The target is the C-terminal domain of a TetR-type transcriptional regulator from Sphingomonadales. The site is helical, with a hydrophobic patch formed by L11, F12, A14, V15, I56, A59, L60 and V63, and charged residues around it that include K8, R18 and E19.

The target sequence is: MYARYGSKKLLFEAVILREIEDRLSFLEQHVPEHGDVRPELEELSDELLSWMLTDIHVALERVVMAEAARFPALARNLYEFGVGRTTRLVAEVLRKAEERGEIRVSDANFAAEQFISSVILSPFRRAALGVGVTSHNETSSARMRQAVDLFVYGCRPSQKGSHP

We start from this 80-residue minibinder: GQEWKKVIKNFDYPMDAFDYALEKIEEEAESELERFRYIRQASFIVAKLFLERGEKGDAQVFELAGKITAEIVEKLEAEQ

Computed backbone of the complex, before any changes:
Amino acid sequence: MYARYGSKKLLFEAVILREIEDRLSFLEQHVPEHGDVRPELEELSDELLSWMLTDIHVALERVVMAEAARFPALARNLYEFGVGRTTRLVAEVLRKAEERGEIRVSDANFAAEQFISSVILSPFRRAALGVGVTSHNETSSARMRQAVDLFVYGCRPSQKGSHP
Amino acid sequence: GQEWKKVIKNFDYPMDAFDYALEKIEEEAESELERFRYIRQASFIVAKLFLERGEKGDAQVFELAGKITAEIVEKLEAEQ
């Protein structure tokens, strides 16, 4: 039993880390800097969804979920390696947008978690459950843009006495 | 030897076949090199089983597992 768990854990950890590292390293070094938060978030989301909504990565998510209860340390480490790094990327985009006055957030990390959960992880979860698509196409891109619009509108700065 | 290779082809679900293979490999392998050689074989067999079911994502996962273990085998062979 212990030897089986150790070998399986190490093998899947190696598979997952190989698939994730190159993508996230690239995104961390090529963070969009348009000076406009909407296209910055859309570009980042297109890149993430194009990578995540593939047959192999959806299958890898199913493996992680199936093994999480048996190997909680593995699940935690892979979460930090993928989702945690992505959260920091989005939080930095949001902080810069706030410095530019485009949005107002009280907690950039929390706002990034909300963004990732709704825009990125929701369609990924649907794909993993077999009720979504494993391809980032025109439909998923249009939905992503709608989700970005909703998020950015929700983060808009307050304007004193201003109403249409 | 290596009866597990014949047994795993009869499983209803290829992930269960892989779990069984890993258990038998741990019982049978006498060295790290032999263990990874067996894991490599099991990975590719299970990839084929997933592919035969039309489960391309799972097949790709196990193909990559096979390639990673092949790299490990090559390194261990070079160290002998």

The binder faces the site mainly with helices 2 and 4. Every structure and outcome here comes from computation, with no experiment behind it. Each design is built on the best so far, the incumbent, and compared with it.

We begin with E23D+F62W+A65R+E71D. The binder's E23 grazes target R4, F62 rests on target F12, A65 lies against L11, and E71 forms a salt bridge with R18. These mutations yield a binder predicted to grip far less firmly than the incumbent. No reliable pose emerges. An arginine beside a leucine could be costly, but we cannot separate it from the other changes.

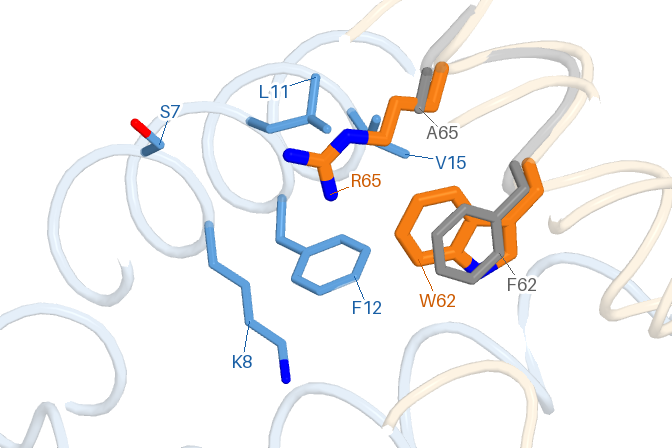
A65R and F62W are overlaid on the earlier pose near target L11 and F12, with old side chains gray, new ones orange and target residues blue. Only one of the repeated predictions is pictured each time, with dashes for its possible hydrogen bonds; the text goes by what most predictions agree on, which may be fewer bonds.

Next is F18W+K56R+Q60Y+L64W. On the binder, F18 touches target L11, K56 brushes D55, Q60 lies against I56 and hydrogen-bonds to its backbone, and L64 covers V15 and E19. Adding these mutations should make binding much weaker. The model cannot place the binder with confidence, perhaps because the larger rings crowd the interface.

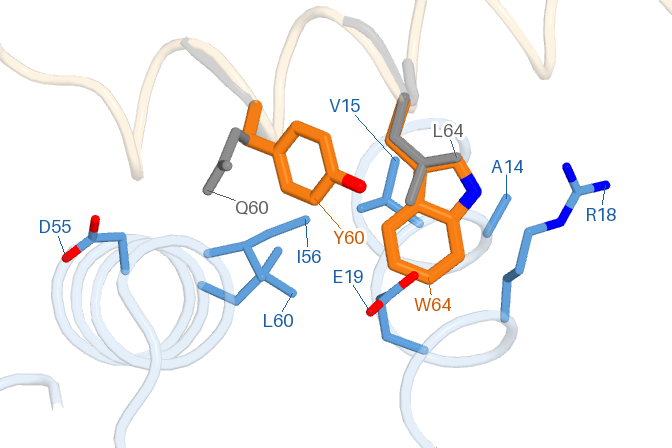
L64W and Q60Y are overlaid on the earlier pose near target V15, E19 and I56.

Now take M15R, where the binder's methionine rests on target F12. According to the structural model, this sharply decreases binding, and no dependable pose remains. Arginine probably brings a charge into a hydrophobic contact, with target K8 nearby.

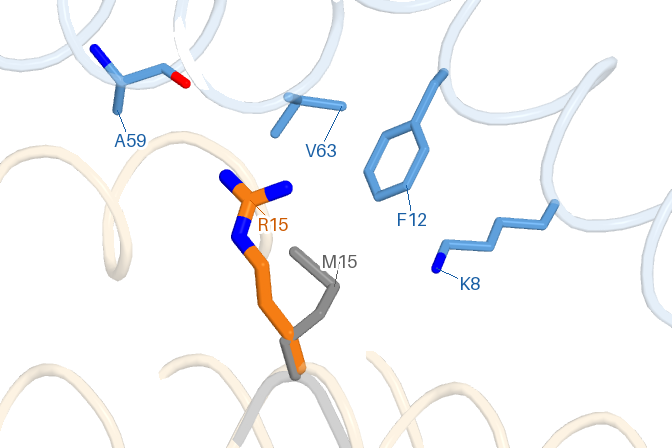
M15R is overlaid on the earlier pose near target K8 and F12.

With I68L, we change an isoleucine that sits against target A14, V15 and R18. The result is a binder predicted to hold far less firmly, with no convincing pose. Leucine has the same size but branches farther from the backbone, so shape appears to matter here.

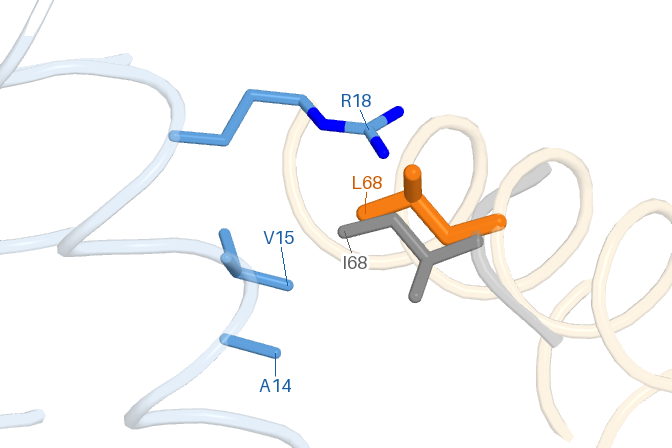
I68L is overlaid on the earlier pose beside target A14, V15 and R18.

Consider D19S+R35F+D58Q+I68M. The binder's D19 forms a salt bridge with target K8, R35 hydrogen-bonds to S7, D58 skims A59, and I68 has the contacts we just saw. These mutations should weaken binding greatly. The pose is uncertain, and either the removal of polar partners or the reshaping of position 68 could be responsible.

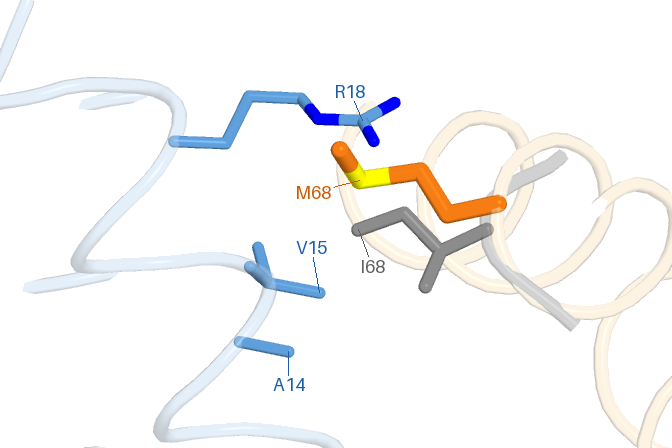
I68M is overlaid on the earlier pose beside target A14, V15 and R18.

L64K replaces the leucine lying over target V15 and E19. According to the model, it increases binding. The lysine keeps V15, reaches I56 and forms a salt bridge with E19. It seems to suit this border, offering a hydrocarbon stem to the hydrophobic residues and a positive tip to the acid. This design becomes the incumbent.

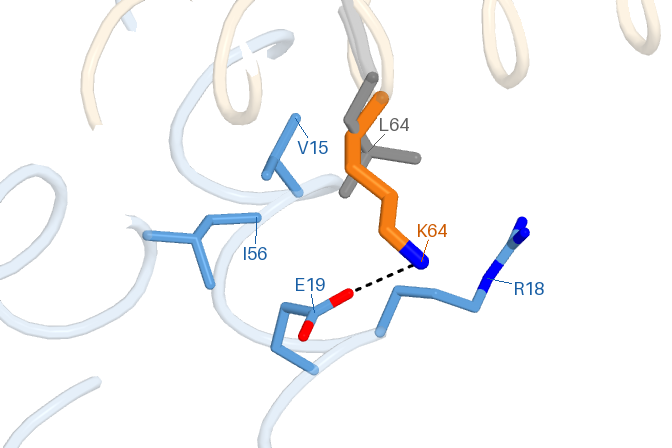
L64K is shown with target V15, R18, E19 and I56.

E71K changes the glutamate paired with target R18. It yields a binder predicted to grip less firmly than the incumbent. The lysine puts a positive charge close to R18, probably turning attraction into repulsion. Elsewhere, the binder's E26 loses contact with target R4.

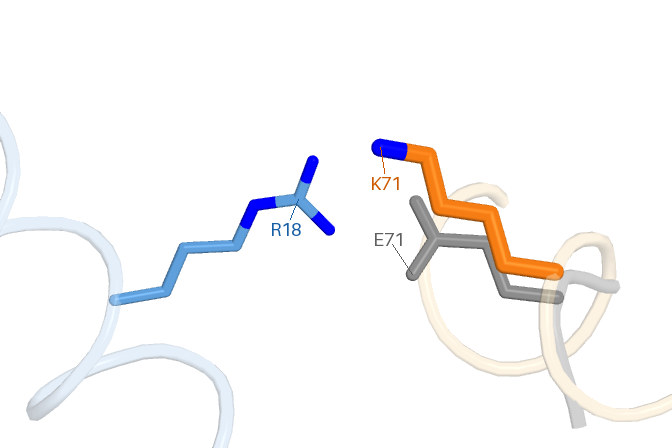
E71K is shown with target R18.

E71Q replaces that same salt-bridging glutamate with its neutral amide. This should make binding weaker. Glutamine hydrogen-bonds to target R18, and the binder's E26 again leaves R4. Together, these two designs suggest that the negative charge itself is valuable.

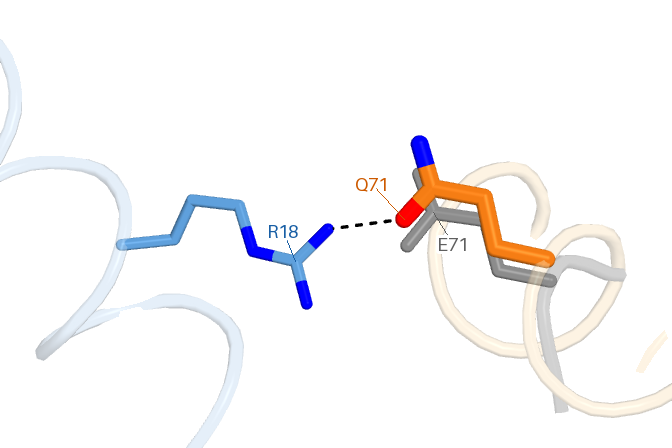
E71Q is shown with target R18.

K64I exchanges the lysine that touches target V15 and I56 and pairs with E19. The model predicts a large decrease in binding and finds no trustworthy pose. Removing the charge is probably only part of the explanation, since leucine did give a pose. Isoleucine's branch next to the backbone may also fit poorly here.

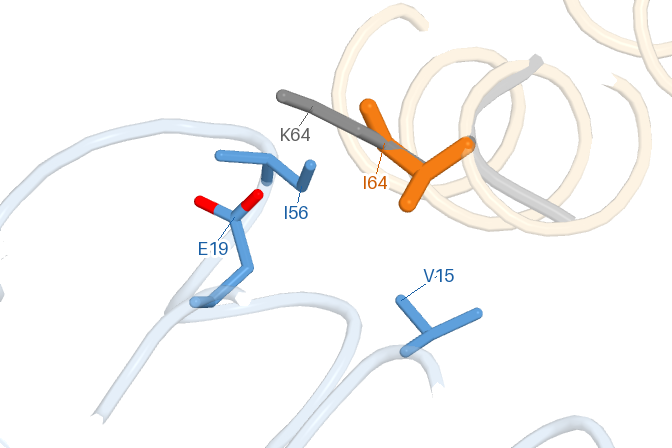
K64I is overlaid on the earlier pose near target V15, E19 and I56.

On helix 2, L22W replaces a leucine resting on target K8. This yields a binder expected to grip less firmly. The tryptophan touches both S7 and K8, and the binder's T69 gains target L11. However, the binder's F18 loses L11, and R35 loses its hydrogen bond to S7. The large ring seems to unsettle neighboring contacts.

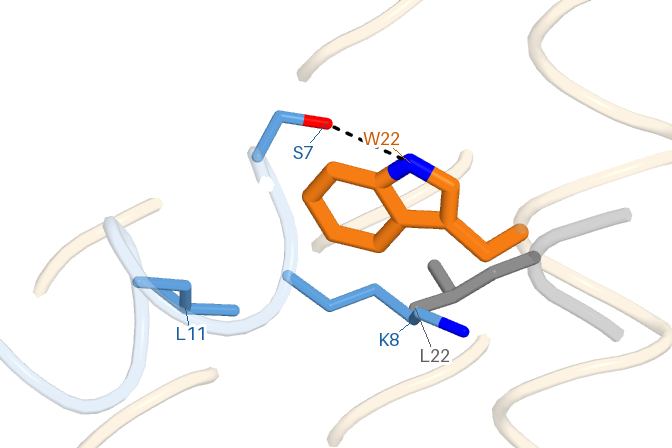
L22W is shown with target S7, K8 and L11.

E32D shortens a helix 3 residue that only grazes target M1. It should leave binding about the same. The aspartate has no lasting contact and the binder's E26 lets go of target R4, so both contacts look dispensable. We keep the incumbent.

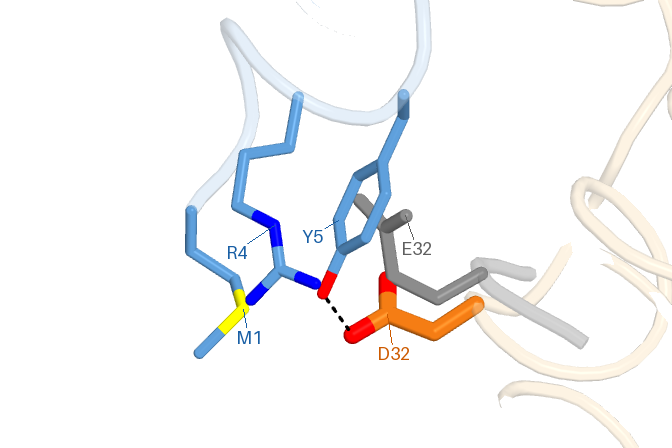
E32D is shown with target M1, R4 and Y5.

E30P alters a loop residue with no regular partner on the target. According to the model, binding is essentially unaffected, and the incumbent stays. Proline makes no stable contact either. The binder's E26 loses target R4 and R35 loses S7, apparently at little cost.

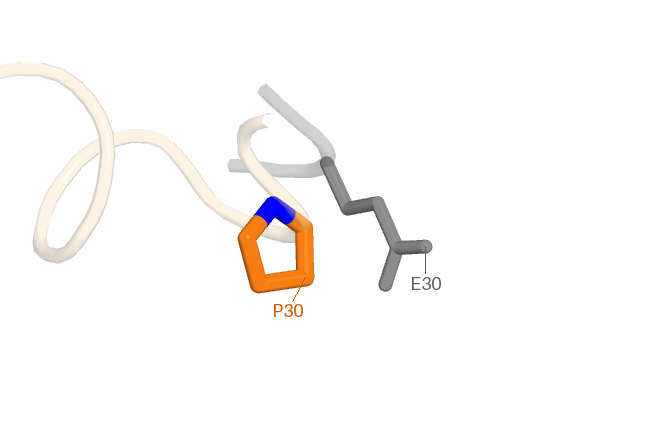
E30P is shown with no target residue close enough to draw.

V61I changes a valine nestled against target F12 and L60. It yields a binder predicted to grip more firmly. Isoleucine keeps both contacts and adds A59, although the binder's E26 leaves target R4. The extra carbon probably fills hydrophobic space while preserving valine's branching. The new incumbent carries L64K+V61I.

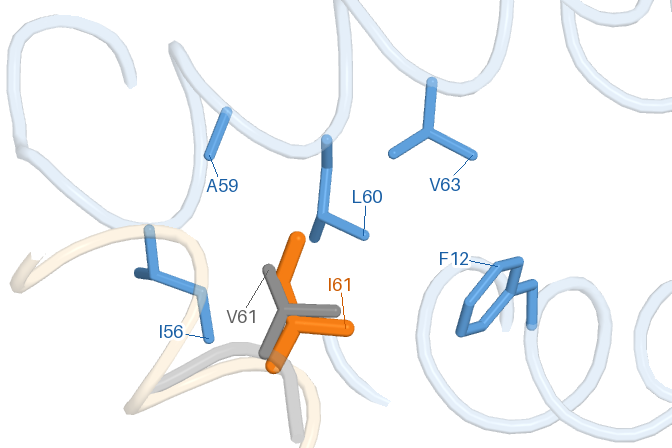
V61I is shown with target F12, I56, A59, L60 and V63.

K48R swaps a helix 3 lysine that does not engage the target. This should make little difference to binding. Arginine keeps the charge and likewise finds no partner, and we do not adopt it here.

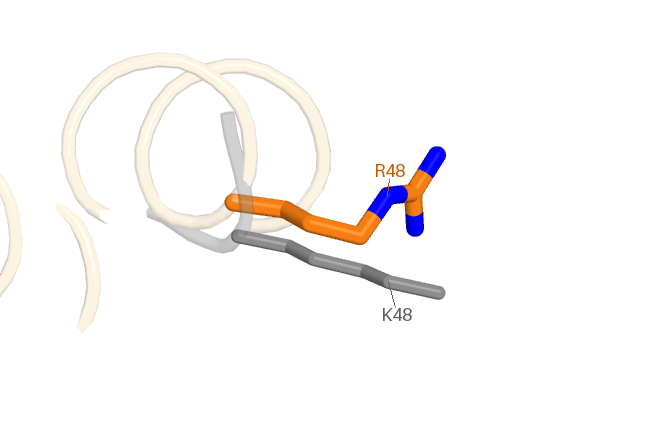
K48R is shown with no target residue near enough to draw.

Now consider M15F+Q41E+Q60R+I72R. The binder's M15 touches target F12, Q60 touches I56 and hydrogen-bonds to its backbone, and Q41 and I72 have no steady partners. According to the model, this combination greatly decreases binding. The phenylalanine reaches target F12 and V63, while the binder's E41 and R72 remain unengaged. Its R60 still touches target I56 but lacks the hydrogen bond, and its K56 loses target D55. The missing hydrogen bond is a plausible cause, though it is never tested alone.

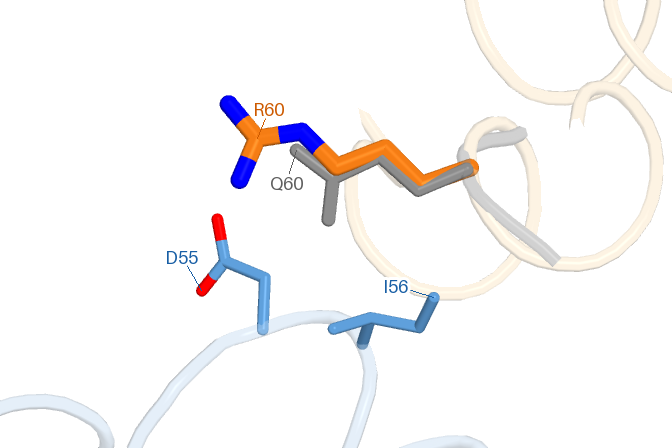
Q60R is shown with target D55 and I56.

In D19L+E32K+F36W+K56E, the binder's D19 starts out paired with target K8 and its K56 lies against D55, while E32 and F36 have no consistent contacts. The resulting binder is predicted to grip far less firmly, and its pose is unresolved. Removing a salt bridge and placing an acid beside target D55 could both contribute.

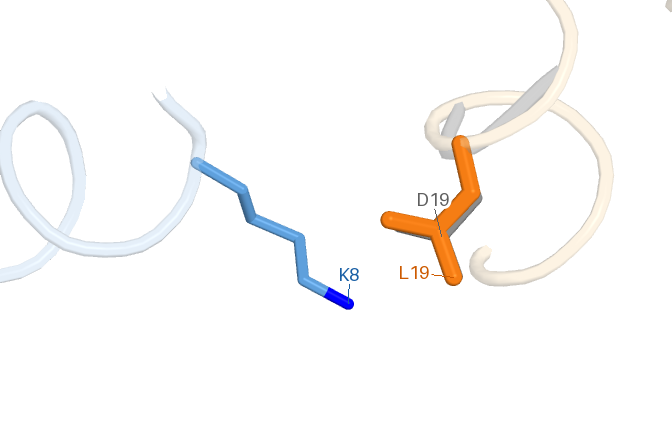
D19L is overlaid on the earlier pose beside target K8.

We turn to F36Q+K48R+D58Y+A65I. The binder's F36 and K48 do not engage the target, D58 skims target A59, and A65 touches L11. Adding these mutations should make binding tighter. The tyrosine now rests on target V63, the isoleucine spans L11 and V15, and the binder's I39 also reaches L11. Its Q36 and R48 make no lasting contacts. Fuller coverage of the hydrophobic patch is the likely reason, although we cannot credit any single mutation. This design becomes the incumbent.

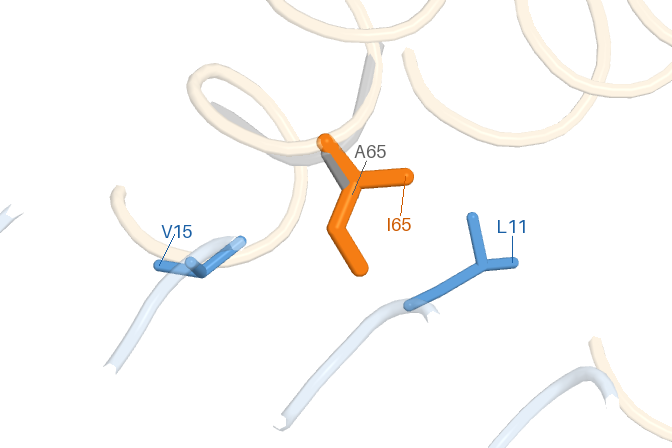
A65I is shown with target L11 and V15.

That is our best design overall. It carries F36Q+K48R+D58Y+V61I+L64K+A65I, has a confidently modelled interface, and is predicted to bind far better than the starting design.

Its sequence is: GQEWKKVIKNFDYPMDAFDYALEKIEEEAESELERQRYIRQASFIVARLFLERGEKGYAQIFEKIGKITAEIVEKLEAEQ

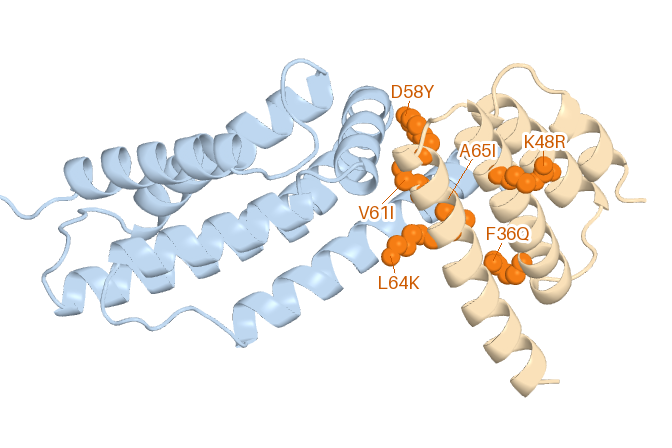
The final complex is shown with the target pale blue, the binder pale orange and the side chains that differ from the start as orange spheres.

So what does this target want? The predictions favor a closely fitted hydrophobic center, with the binder's M15, I61 and F62 against target F12, and its I68 against A14 and V15. They also favor I65 over target L11 and V15 and Y58 on V63, with the caution that these arrived together.

Around that center, they favor complementary charges: the binder's K64 for target E19, and its E71 for target R18. The binder's D19, paired with target K8, and Q60, hydrogen-bonded to the backbone of target I56, also look worth keeping, though neither was changed alone.

They disfavor arginine at binder position 15, tryptophan at 22, and a neutral or positive side chain at 71. They also warn against treating hydrophobic residues as interchangeable, since isoleucine is favored at 61 and 68 but strongly disfavored at 64.